# Nanobody variants against a gamma-glutamylcyclotransferase AIG2-like domain-containing protein

Target, a gamma-glutamylcyclotransferase AIG2-like domain-containing protein from Gammaproteobacteria: MNKPEYLYHGTRKKLELLNPTQGVGYGVADNERGVYAVSDRELAIPFAISYRPLGDGAIFSVETSKRPPQIVLKDTDVDWNQVGYVYKVSSETFEQIDSEQWLSRVPVKPLEAEEIKPESYRGWIVYKSEI

Starting nanobody, numbered sequentially along the chain: QLQLVESGGGLVQAGGSLRLSCTASGRSRRMGWFRQGPGKEREFVAWIRVFNGFEYYADSVKGRFTISRDNAKNTLYLQMNSLKSEDTAVYYCAAQQTLTFGGLLMDYWGKGTRVTVSS

Here is the predicted structure of the unmutated complex.
Amino acid sequence: MNKPEYLYHGTRKKLELLNPTQGVGYGVADNERGVYAVSDRELAIPFAISYRPLGDGAIFSVETSKRPPQIVLKDTDVDWNQVGYVYKVSSETFEQIDSEQWLSRVPVKPLEAEEIKPESYRGWIVYKSEI
Amino acid sequence: QLQLVESGGGLVQAGGSLRLSCTASGRSRRMGWFRQGPGKEREFVAWIRVFNGFEYYADSVKGRFTISRDNAKNTLYLQMNSLKSEDTAVYYCAAQQTLTFGGLLMDYWGKGTRVTVSS
Repeated sequence: MNKPEYLYHGTRKKLELLNPTQGVGYGVADNERGVYAVSDRELAIPFAISYRPLGDGAIFSVETSKRPPQIVLKDTDVDWNQVGYVYKVSSETFEQIDSEQWLSRVPVKPLEAEEIKPESYRGWIVYKSEI
Repeated sequence: QLQLVESGGGLVQAGGSLRLSCTASGRSRRMGWFRQGPGKEREFVAWIRVFNGFEYYADSVKGRFTISRDNAKNTLYLQMNSLKSEDTAVYYCAAQQTLTFGGLLMDYWGKGTRVTVSS
């Protein structure tokens, strides 16, 4: 697949500069510290949406096989009062790490910022009572 | 509904080797191995990124264990060499399908295969 000229980063934070962050799981720091971005703007939007902290058994996940993507919630909900942001970035410092995701190990300055209001994406939400 | 089935566990003397296998019913973003020793919390062993084969190891197994994957068979392997008594554990295959920005989140788990390392 050819490298797209632009990528998209979704976040709840208003930022002037996108700095590499370290993922954490099972008490082990993920050594793939970086700025994560996707080639499909619609896939970045779920990461700009705030939700209540996940408790035991709660789910927030993104179903990527559909367009628009589905945001699947169980035992949690969107924080409807919190706006988020999708940043358009140059792909120049990014390497591809899966079919949708790209990684930059250096800071990236956004080219454009789009404010994301959760109310505009109610139609993307699917609430599950049972899995 | 991704299913993961481990095999290859058994009894082995210290210094020996074992190869674990895990057959997956579908594709994922990352696959990995975790283990739980007697009276211990489940701990990370290794993961591999399906797309590009990038491998990451816990410090306790680095240099002794090798994770690999056969893409055509959707089968994950763990080659365990120079085994020690502290490697005794139930070993679990795990897979990540959820899109995350860097977070290690395993959505699917196998039932595990027991490895016992005798001195």

All structures and outcomes described here were computed predictions, and none was verified by measurement.

1. The first candidate carried R30Y in CDR1, where the binder's Arg30 formed a salt bridge with target Asp30. It ranked worse than the starting design, which remained the running best. The mutant could not be placed reliably on the target, possibly because a neutral ring could not replace the charge pairing.

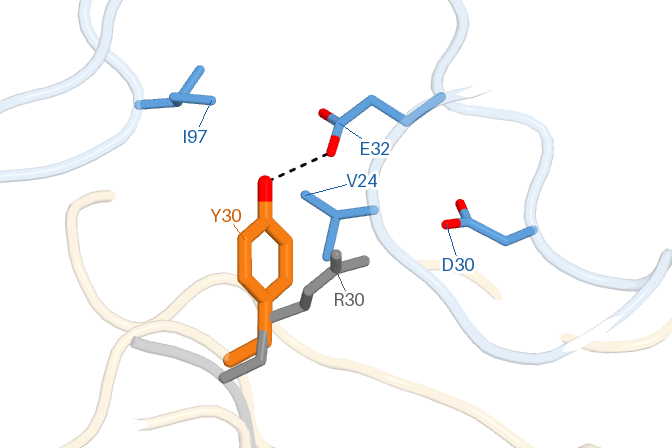
R30Y near target Val24, Asp30, Glu32 and Ile97, with the old side chain gray, the new one orange and target residues blue. Dashes in these pictures mark polar contacts in a single prediction; a bond that most other predictions lack is treated as absent in the text.

2. F51L altered CDR2, where Phe51 lay against target loop residues Gln96, Ile97 and Asp98. Predicted binding was reduced, and the mutation was dropped. No dependable binding geometry emerged, so a need for the broad aromatic face could only be inferred.

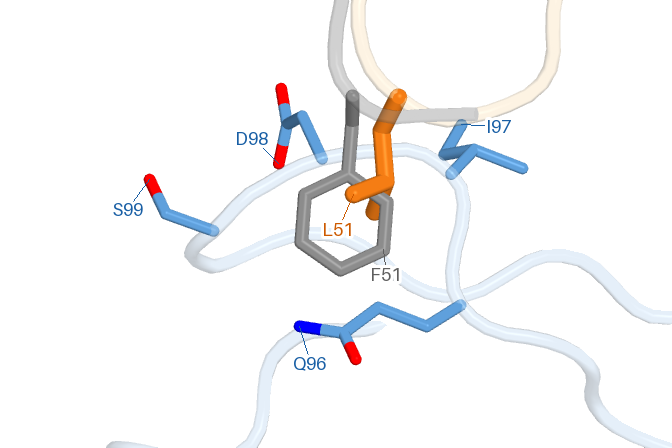
F51L beside target Gln96, Ile97, Asp98 and Ser99.

3. In CDR3, F101M replaced a ring that touched target His9, strand residues Tyr36 and Val38, and helix residue Phe47. The mutation was predicted to boost binding greatly, and this candidate became the running best. Met101 kept all those partners except His9. Its flexible, nonpolar chain probably fitted the hydrophobic patch more comfortably than a rigid ring.

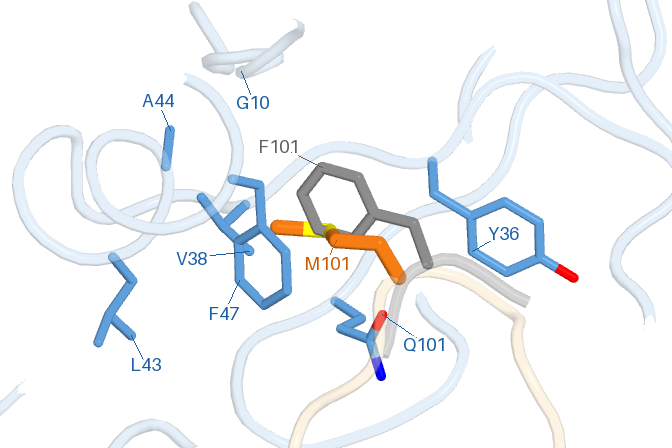
F101M among target Tyr36, Val38, Leu43 and Phe47.

4. M101S shortened the side chain that now rested on target Tyr36, Val38 and Phe47. The candidate ranked far worse than the running best. Ser101 reached only Phe47, and the binder shifted, losing contacts with target Asp30 and Asn31. A small polar residue likely left the patch poorly filled.

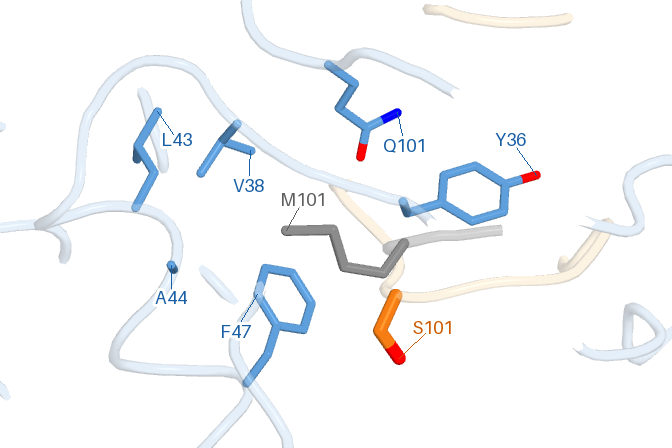
M101S with target Tyr36, Val38 and Phe47.

5. G102D added an acidic side chain to CDR3 at Gly102, whose backbone hydrogen-bonded to target Asn31. The predicted effect was negative. Asp102 lacked that bond and only grazed target Gln22, Gly23 and Val24, while contacts elsewhere rearranged. The loop may have depended on glycine's small size or backbone freedom.

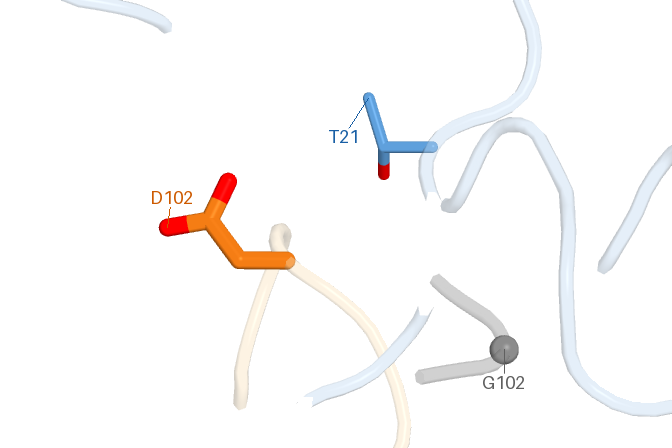
G102D near target Thr21, with the old binder laid onto the new pose.

6. M101L put a branched side chain in place of the methionine contacting target Tyr36, Val38 and Phe47. This was a far poorer predicted binder, so Met101 stayed. Leu101 kept Tyr36 and Phe47 but missed Val38, and hydrogen bonds to target Asp30 and Asn31 were lost elsewhere. Taken with phenylalanine and serine, this suggested that shape mattered as well as hydrophobicity.

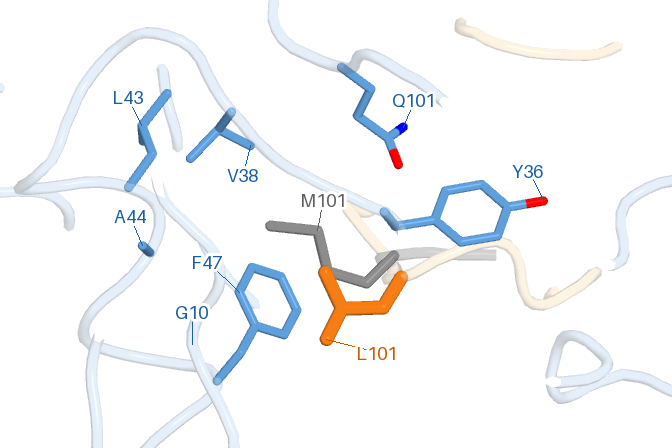
M101L among target Tyr36, Val38, Leu43 and Phe47.

7. F51L was tried again, now alongside Met101, with Phe51 still covering target Gln96, Ile97 and Asp98. Predicted binding was sharply reduced. Leu51 touched the same residues, so the contacts alone did not explain the drop. A flat ring may have covered this loop more closely.

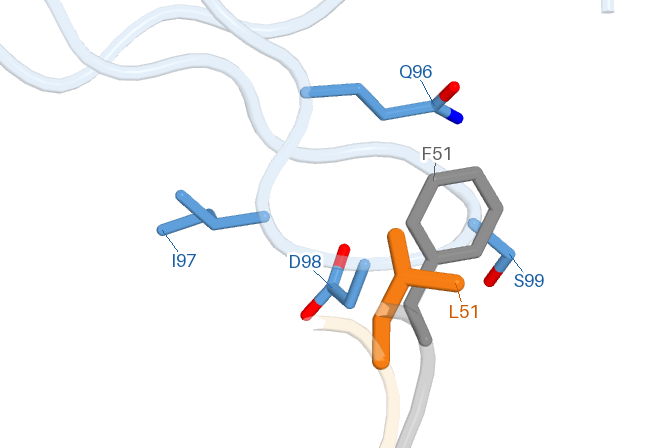
F51L against target Gln96 through Ser99.

8. G102N placed a neutral amide at the glycine whose backbone bonded to target Asn31. The candidate ranked far worse. The binder moved on the target, and Asn102 merely brushed target Val24 and Tyr51. Since both aspartate and asparagine fared poorly, losing glycine seemed a likelier cause than charge.

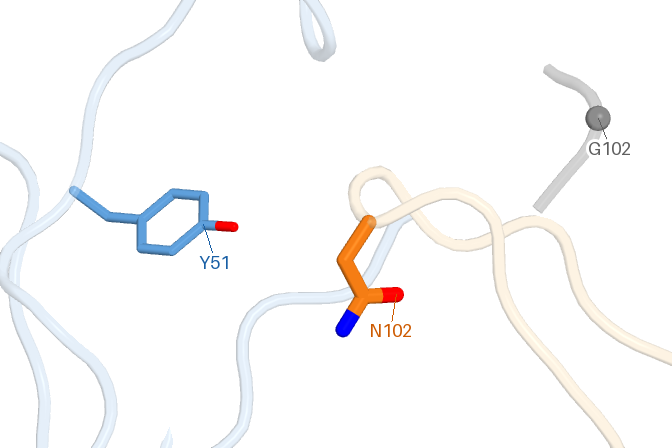
G102N near target Tyr51, with the old binder superimposed on the new pose.

9. Further along CDR3, L104K replaced a leucine that leaned on target Tyr26 and Asp30. The mutation was predicted to diminish binding. Lys104 found no lasting partner, not even the acidic Asp30, and other contacts were reshuffled. Nonpolar packing was probably more useful here than a positive charge.

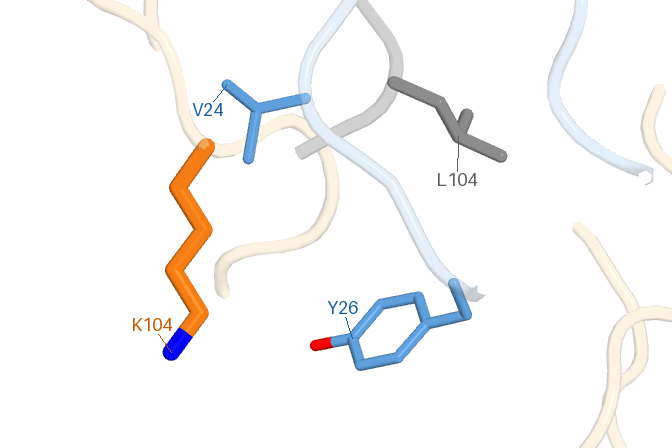
L104K near target Val24 and Tyr26, with the old binder overlaid on the new pose.

10. R29H changed CDR1 residue Arg29, which formed salt bridges with target loop residues Asp98 and Glu100. The predicted effect was strongly negative. The mutant's placement was uncertain. Histidine, shorter and mostly uncharged, presumably could not engage the acidic pair.

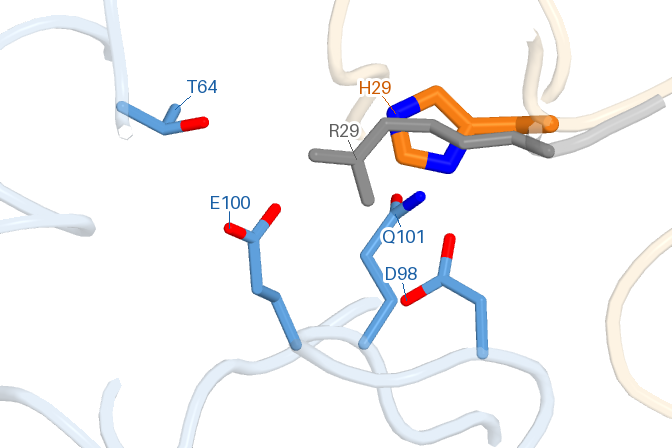
R29H with target Thr64, Asp98, Glu100 and Gln101.

11. At the edge of CDR2, Y56E replaced a tyrosine that lay along target Ala29, Asp30 and Asn31 and hydrogen-bonded to the Ala29 backbone. The result was a poorer predicted binder. Glu56 instead touched target Gly27, Val28 and Ala29, bonding to the Val28 backbone. It also sat near target Glu32, so charge repulsion may have compounded the loss of the ring.

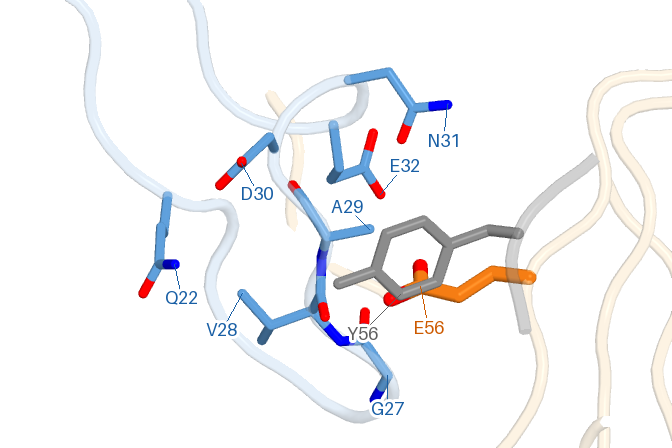
Y56E beside target Gly27 through Glu32.

12. R49S removed a CDR2 arginine that paired with target Glu32 and rested against Ile97. The candidate ranked far worse. No trustworthy complex was obtained, plausibly because serine offered neither the charge nor the reach for those contacts.

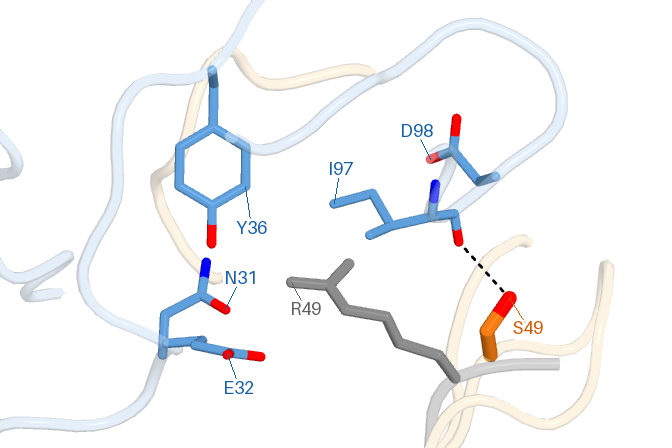
R49S with target Glu32, Ile97 and Asp98.

13. R29T substituted a short polar residue for the arginine bridging target Asp98 and Glu100. Predicted binding was greatly reduced, leaving the F101M design as the running best. As with histidine, the binder could not be positioned with confidence, again suggesting a need for a long, positive side chain.

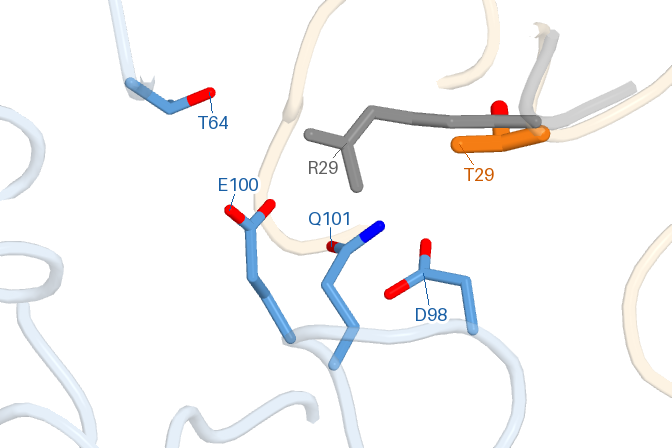
R29T near target Thr64, Asp98 and Glu100.

14. In CDR2, F54N exchanged a ring lying against target Glu32 for a small amide. Predicted binding was improved, and F54N joined F101M in the running best. Asn54 had no consistent target contact, but binder Arg30 gained salt bridges to target Asp30 and Glu32 while losing its bond to Asn31. Binder Phe44 moved from target Asp30 to Val28. Removing a hydrophobic ring may have freed this acidic loop for charge pairing.

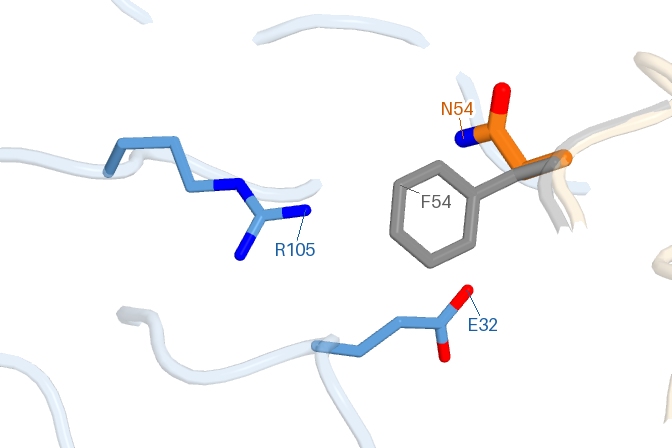
F54N with target Glu32 and Arg105.

15. R29Q put a fairly long, neutral side chain where Arg29 still paired with target Asp98 and Glu100. It was predicted to diminish binding severely and was not kept. Gln29 hydrogen-bonded to target Gln101, but the salt bridges disappeared, as did backbone hydrogen bonds made by binder Thr100 and Gly103. Polarity apparently could not substitute for charge.

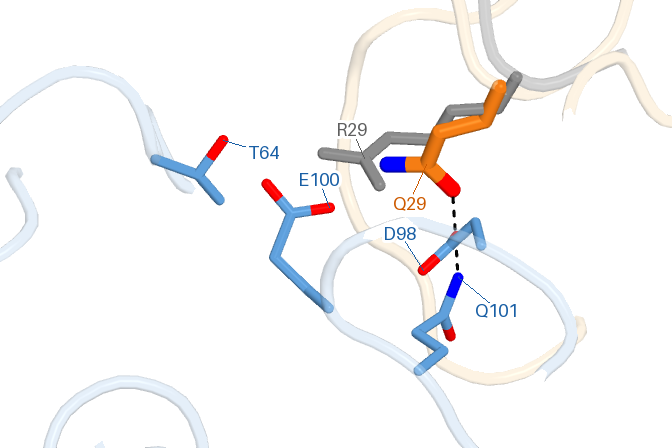
R29Q beside target Asp98, Glu100 and Gln101.

16. R30K changed the binder arginine that now paired with target Asp30 and Glu32. The candidate ranked better and became the running best. Lys30 preserved both salt bridges. Binder Asn54 gained hydrogen bonds to target Asn31 and Glu32, and Arg49 bonded to the backbone of target Ile97, although binder Gly103 lost its bond to Asp30. Lysine's smaller charged tip may have let its neighbors settle closer.

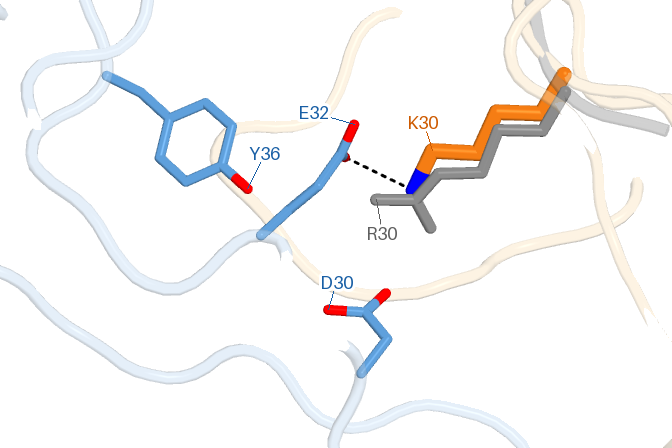
R30K with target Asp30, Glu32 and Tyr36.

The best design overall combined R30K, F54N and F101M. It ranked far better than the start, and its interface was predicted with confidence.

Final nanobody: QLQLVESGGGLVQAGGSLRLSCTASGRSRKMGWFRQGPGKEREFVAWIRVFNGNEYYADSVKGRFTISRDNAKNTLYLQMNSLKSEDTAVYYCAAQQTLTMGGLLMDYWGKGTRVTVSS

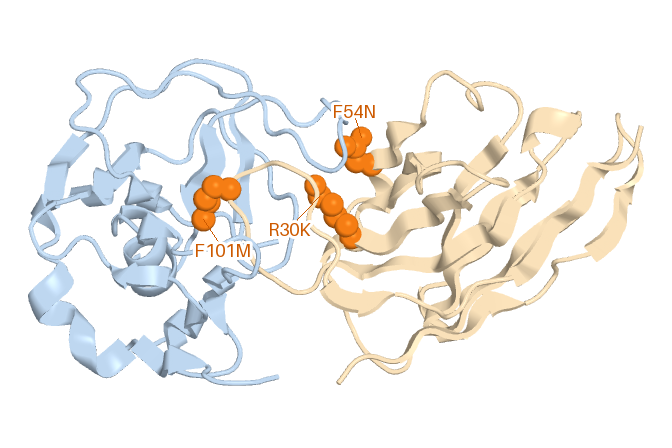
The final complex, with the target pale blue, the binder pale orange and side chains differing from the start as orange spheres.

The predictions favored positive charges facing the target's acidic loops: binder Arg29 at Asp98 and Glu100, Arg49 at Glu32 and Asp98, and Lys30 at Asp30 and Glu32. They also favored flexible, nonpolar Met101 against target Tyr36 and Phe47, aromatic Phe51 over the Ile97 loop, Tyr56 along the Asn31 loop, and nonpolar Leu104 beside Tyr26. Binder position 54 did better with a small polar residue, and position 102 with glycine. Binder Phe34, Phe44, Trp47, Leu99, Met106 and Trp109 added modelled packing but were never varied. The predictions argued against neutralizing binder positions 29, 30 or 49, placing an acid at 56 or lysine at 104, trading the ring at 51 for leucine, and using a rigid, branched or small residue at 101.